The target was a phage protein from Clostridia.

Target sequence: MNIVDVFTKSITNDEIEHKYEYRITKSNIEIYNYGVNNDVQSYGIEIERKDILNGKTINLERDSVYNISPHRHKVQQLTKLLYDNEVSPINAIEILGDYVDEYIIDFDNVLKEISIG

Starting minibinder: NEYENMSEEELLKRLAKEFREFARRKKQSSKSIDRLIKKVMKGYKDGEEDSEEYKEELKKLLVAIQVFRQRPPPEDSNEIMEIIRELFKFLR

All structures and binding outcomes here were predicted by computer rather than measured.

The first candidate combined V67→M in binder helix 3 with F88→I in helix 4, and its predicted affinity was far lower than that of the starting baseline. V67 had nestled among target I29, N67, I104 and F107, while F88 had covered target Y32, N33 and Y34. The new binder could not be placed reliably, so contacts could not explain the loss, and neither swap could be singled out.

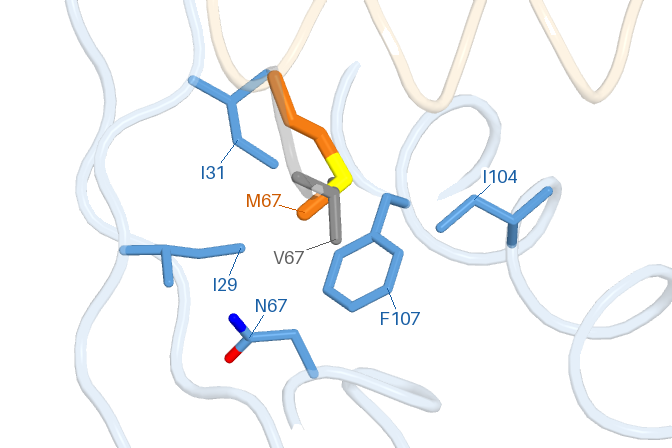
V67→M near target I29, I104 and F107, with the old side chain gray, the new one orange and target residues blue. Each close-up shows one of several predicted models, with close polar atoms joined by dashes; the text follows the consensus of the predictions, so the two can differ.

Pairing K59→R in helix 3 with R71→F in the following loop left predicted affinity about the same. R59 kept the salt bridge to target D108, but lost a hydrogen bond to N33 and approached the target's positively charged K112. F71 gave up a hydrogen bond to the backbone of target Y66, yet lay against Y66, N67 and V100. Gains and losses may have cancelled, and the baseline stood.

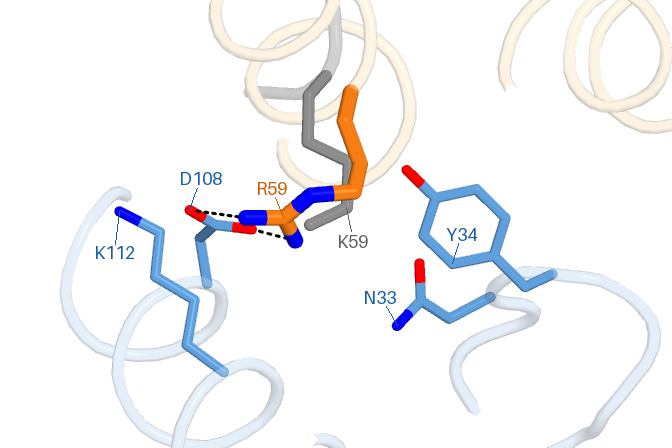
K59→R beside target N33, Y34, D108 and K112.

R71→K alone was expected to reduce affinity sharply. Lysine kept the charge but found no lasting partner, and the neighbors loosened too: binder Q70 lost its hydrogen bond to the backbone of target E30, and binder P72 left target Y66. Perhaps this site needed a broad, flat group, which arginine and phenylalanine have and lysine lacks.

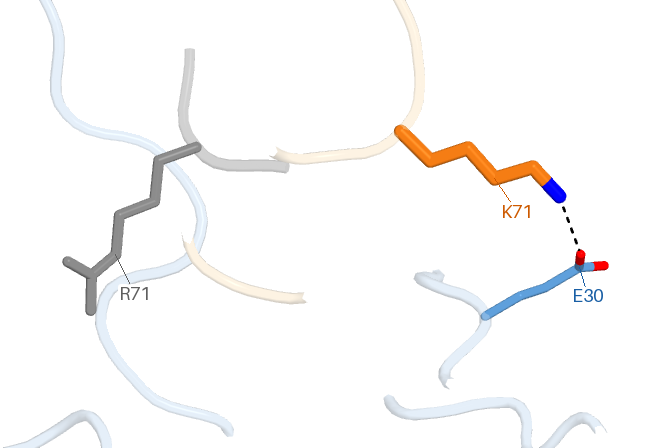
R71→K and target E30, with the old binder superimposed on the new pose.

With K60→L in helix 3, predicted affinity was higher. Lysine had touched target I105, whereas leucine reached both I104 and I105, and binder S32 gained a hydrogen bond to target D101. A nonpolar side chain probably suited these isoleucines better than a long, charged one. This candidate became the baseline.

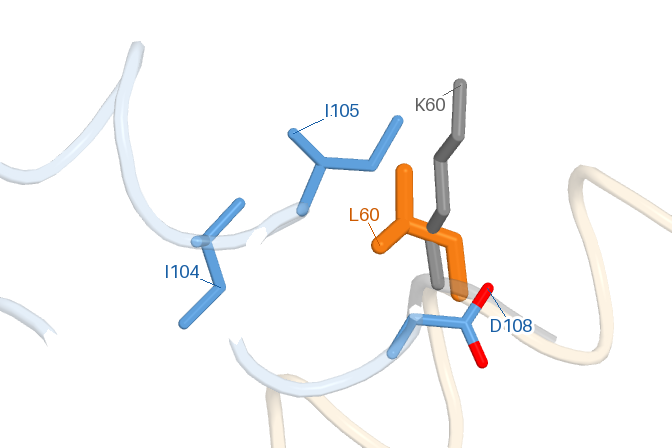
K60→L beside target I104, I105 and D108.

R35→L in helix 2, L60→Q and R85→H in helix 4 together lowered predicted affinity. L35 could not keep arginine's salt bridge to target D101, and the polar Q60 touched target I105 but no longer I104. H85 still rested on target Y32. Either loss could have mattered, and none of the swaps was kept.

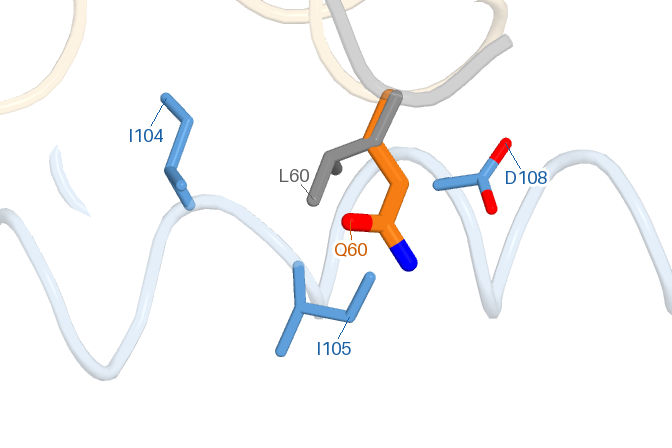
L60→Q with target I104, I105 and D108.

A candidate carrying K31→I in helix 2, Q66→K in helix 3 and L91→I in helix 4 had far lower predicted affinity. No dependable arrangement of the complex emerged. In the baseline, K31 had no steady partner, L91 leaned on target Y34, and Q66 lay against target I31 and Y32 while hydrogen bonding to the Y32 backbone. Losing that hold on the target's strand was a plausible cause, though it was never tested alone.

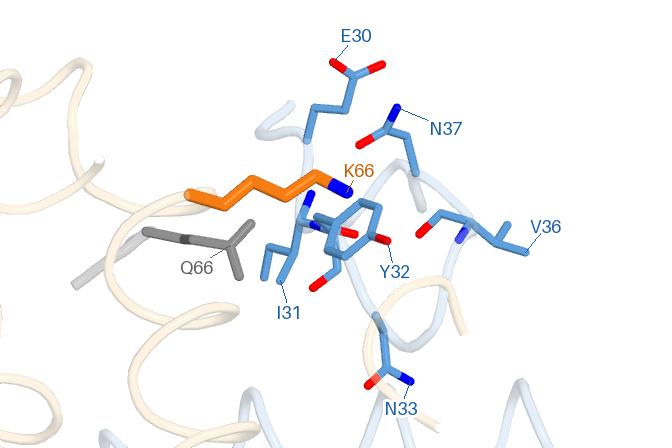
Q66→K near target I31, Y32 and N33, with the candidate superimposed on the earlier design's pose.

S32→V in helix 2, K59→S and L60→A were jointly expected to enhance affinity. V32 added nonpolar contact with target I104, while target D101 accepted hydrogen bonds from binder S30 and the backbones of binder K31 and V32. An acidic side chain suits the free backbone NH groups at the start of a helix, which may explain part of the gain. S59 hydrogen bonded to target D108 in place of the salt bridge, and A60 touched D108 instead of the isoleucines. The credit could not be divided, and all three swaps entered the baseline.

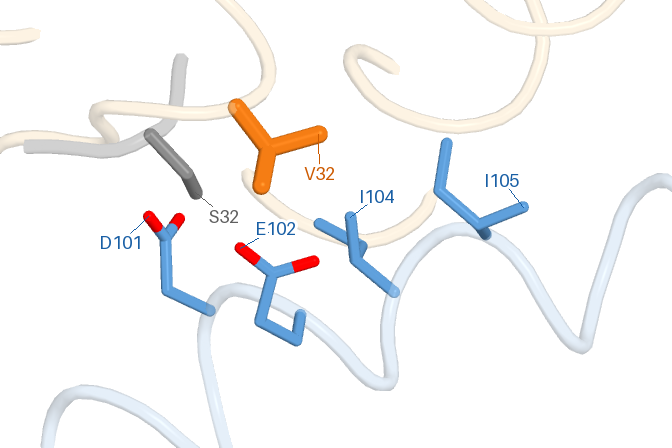
S32→V among target D101, E102, I104 and I105.

Predicted affinity fell steeply with A64→Q in helix 3 and D76→G in a loop. Like alanine, Q64 touched target I104, and it added a hydrogen bond to D108. However, binder R71 lost its packing against target N67 and I104 and its bond to the V100 backbone. Position 76 had no steady target contact before or after.

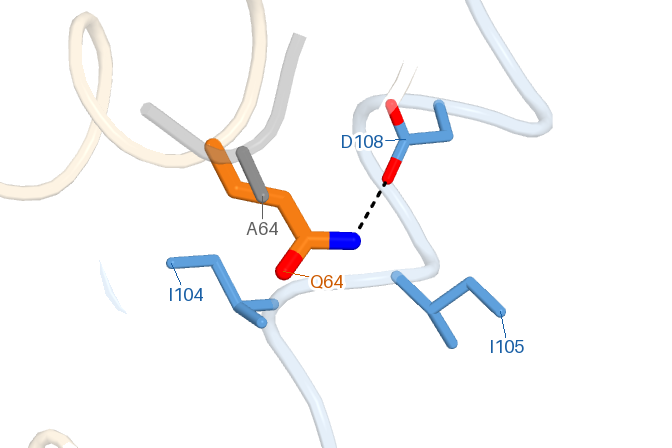
A64→Q beside target I104, I105 and D108.

A64→Q by itself, on the same baseline, also gave much lower predicted affinity, so the loss did not require the glycine. This time glutamine bonded to the backbone of target I104, while binder S30, K31 and V32 all lost their bonds to target D101. The larger side chain probably crowded a close approach between helices, disturbing contacts elsewhere.

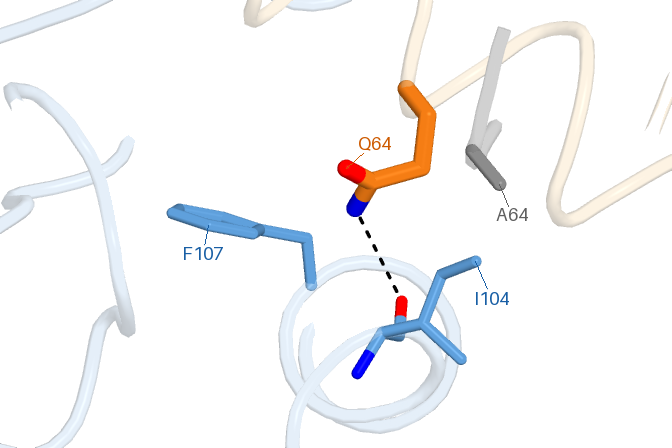
A64→Q with target I104 and F107.

The combination of N1→S, at the binder's tip, and F88→N raised predicted affinity. Position 1 made no steady target contact in either form. Where phenylalanine had spread over target Y32, N33 and Y34, asparagine kept the Y32 contact and hydrogen bonded to the Y34 backbone. Binder S59 also gained contacts with target N33 and Y34, and binder V63 with N33. That made N88 the likelier contributor, and both swaps joined the baseline.

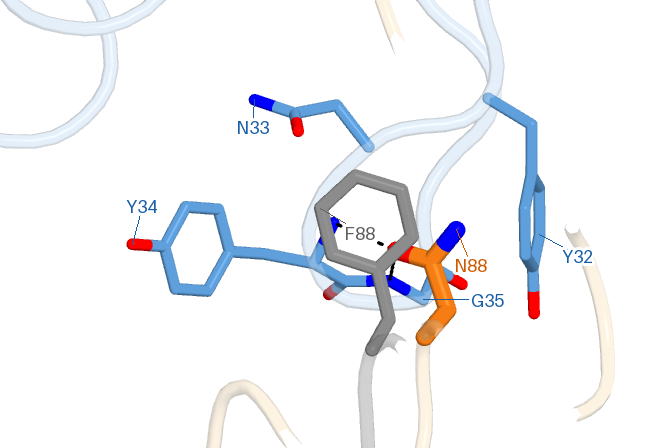
F88→N along target Y32, N33, Y34 and G35.

K55→Y in helix 3, A64→E and L91→Y were together expected to reduce affinity. E64 still touched target I104 but put a negative charge near D108, which lost its hydrogen bond from binder S59. Y55 gave up lysine's glancing contact with target Y34, while Y91 stayed on Y34 and added a bond to N33. Crowding and repulsion at position 64 would fit the glutamine results, although the other swaps may have contributed.

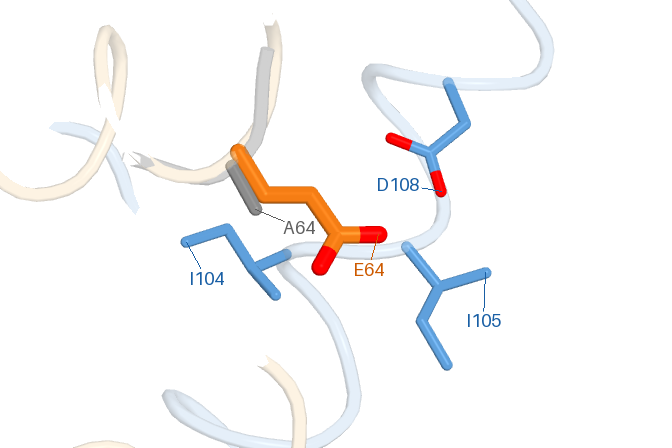
A64→E near target I104, I105 and D108.

For R71→E with N88→G, predicted affinity was far below the baseline's. R71 had been donating hydrogen bonds to the backbone of target N67, I68 and V100. Glutamate's charged side chain cannot do that, and it touched only target Y66. G88 lost asparagine's hold on target Y32 and Y34, so either swap could have driven the drop.

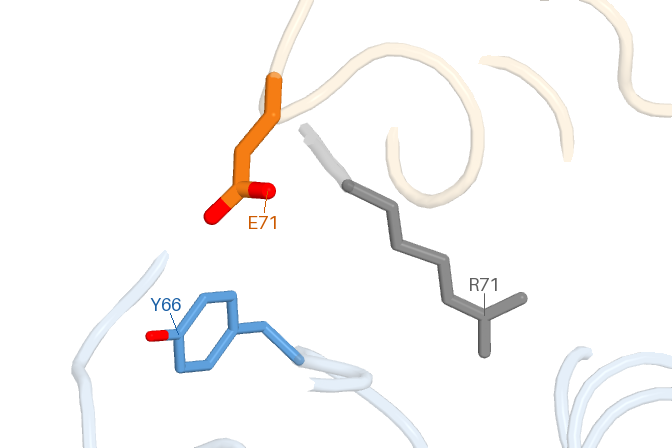
R71→E and target Y66, with the old binder superimposed on the new pose.

R85→V made little difference to predicted affinity. Valine rested on target Y32 as arginine had, suggesting that this contact did not need a charge. The baseline retained R85.

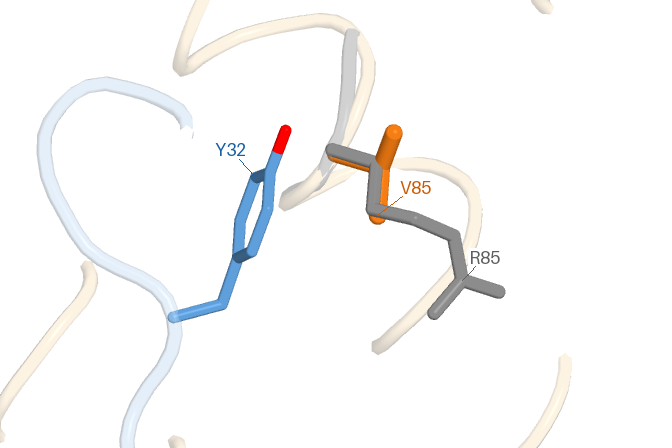
R85→V beside target Y32.

Predicted affinity was essentially unchanged by V63→I in helix 3. Both side chains met target I31, N33, F107, D108 and L111, although binder S59 lost its bond to D108. This largely nonpolar pocket apparently had room for an extra carbon without rewarding it, and V63 stayed.

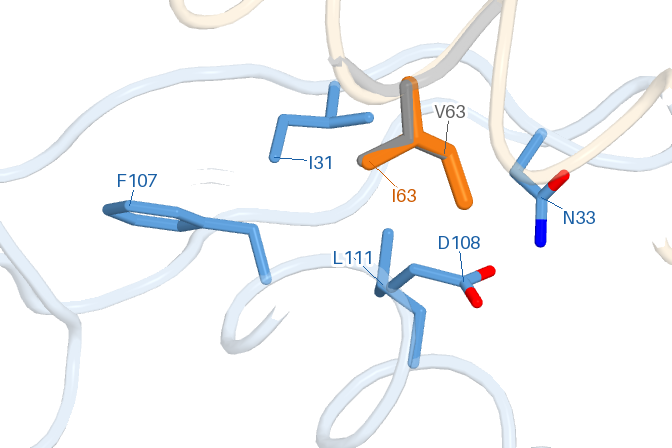
V63→I among target I31, N33, F107, D108 and L111.

With L91→M, predicted affinity held roughly level. Methionine lay on target Y34 just as leucine had, and binder V67 regained contact with target I29. Either nonpolar chain seemed adequate against the tyrosine ring, and the swap was not adopted.

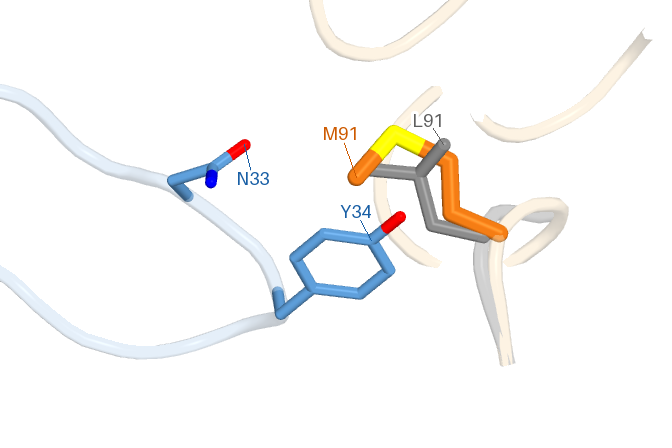
L91→M near target N33 and Y34.

V67→L was expected to reduce affinity greatly. Leucine kept valine's contacts with target I104 and F107 and also reached I31, but binder Q70 and R71 lost their hydrogen bonds to target N67. The longer side chain may have pushed the end of helix 3 away, which would also fit the earlier candidate containing methionine here.

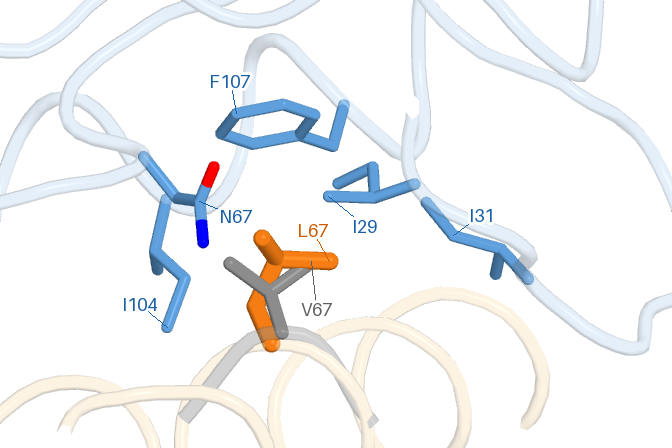
V67→L among target I29, I31, N67, I104 and F107.

The best design overall carried N1→S, S32→V, K59→S, K60→A (by way of leucine) and F88→N. Its predicted affinity was far higher than the starting design's, and its interface was modelled with confidence.

Final minibinder: SEYENMSEEELLKRLAKEFREFARRKKQSSKVIDRLIKKVMKGYKDGEEDSEEYKEELSALLVAIQVFRQRPPPEDSNEIMEIIRELNKFLR

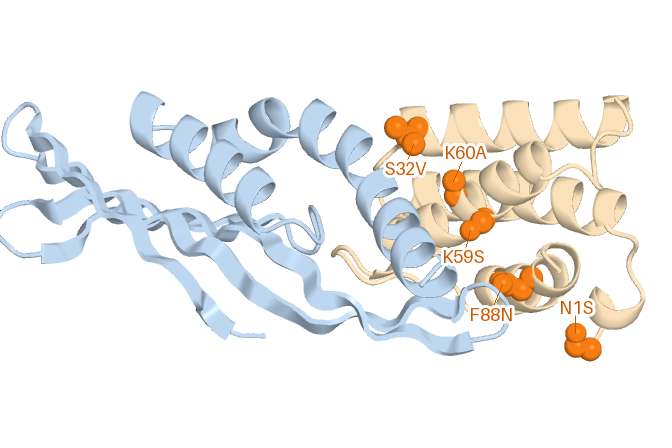
The final complex, with the target pale blue, the binder pale orange and side chains that differ from the start as orange spheres.

Against this target, the predictions favored a compact nonpolar center on binder helix 3: valine or isoleucine at 63, alanine at 64 and valine at 67, together facing target I31, I104, F107 and L111. Around it they favored side chains that hydrogen bond to the target's backbone, with binder Q66, Q70 and N88 reaching target Y32, E30 and Y34 respectively, and binder R71 reaching N67, I68 and V100. The target's acidic helical face was best met by binder S30, K31 and V32 around D101 and the small S59 and A60 near D108, though that evidence came from combined swaps. Binder positions 85 and 91 tolerated nonpolar replacements that still covered the target's tyrosines.

The predictions argued against larger or acidic side chains at binder position 64, longer ones at 67, and lysine or probably glutamate at 71. Less certainly, they disfavored glutamine at 60, lysine at 66 and glycine at 88. An added contact at the center did not raise predicted affinity when the surrounding hydrogen bonds were lost along the way.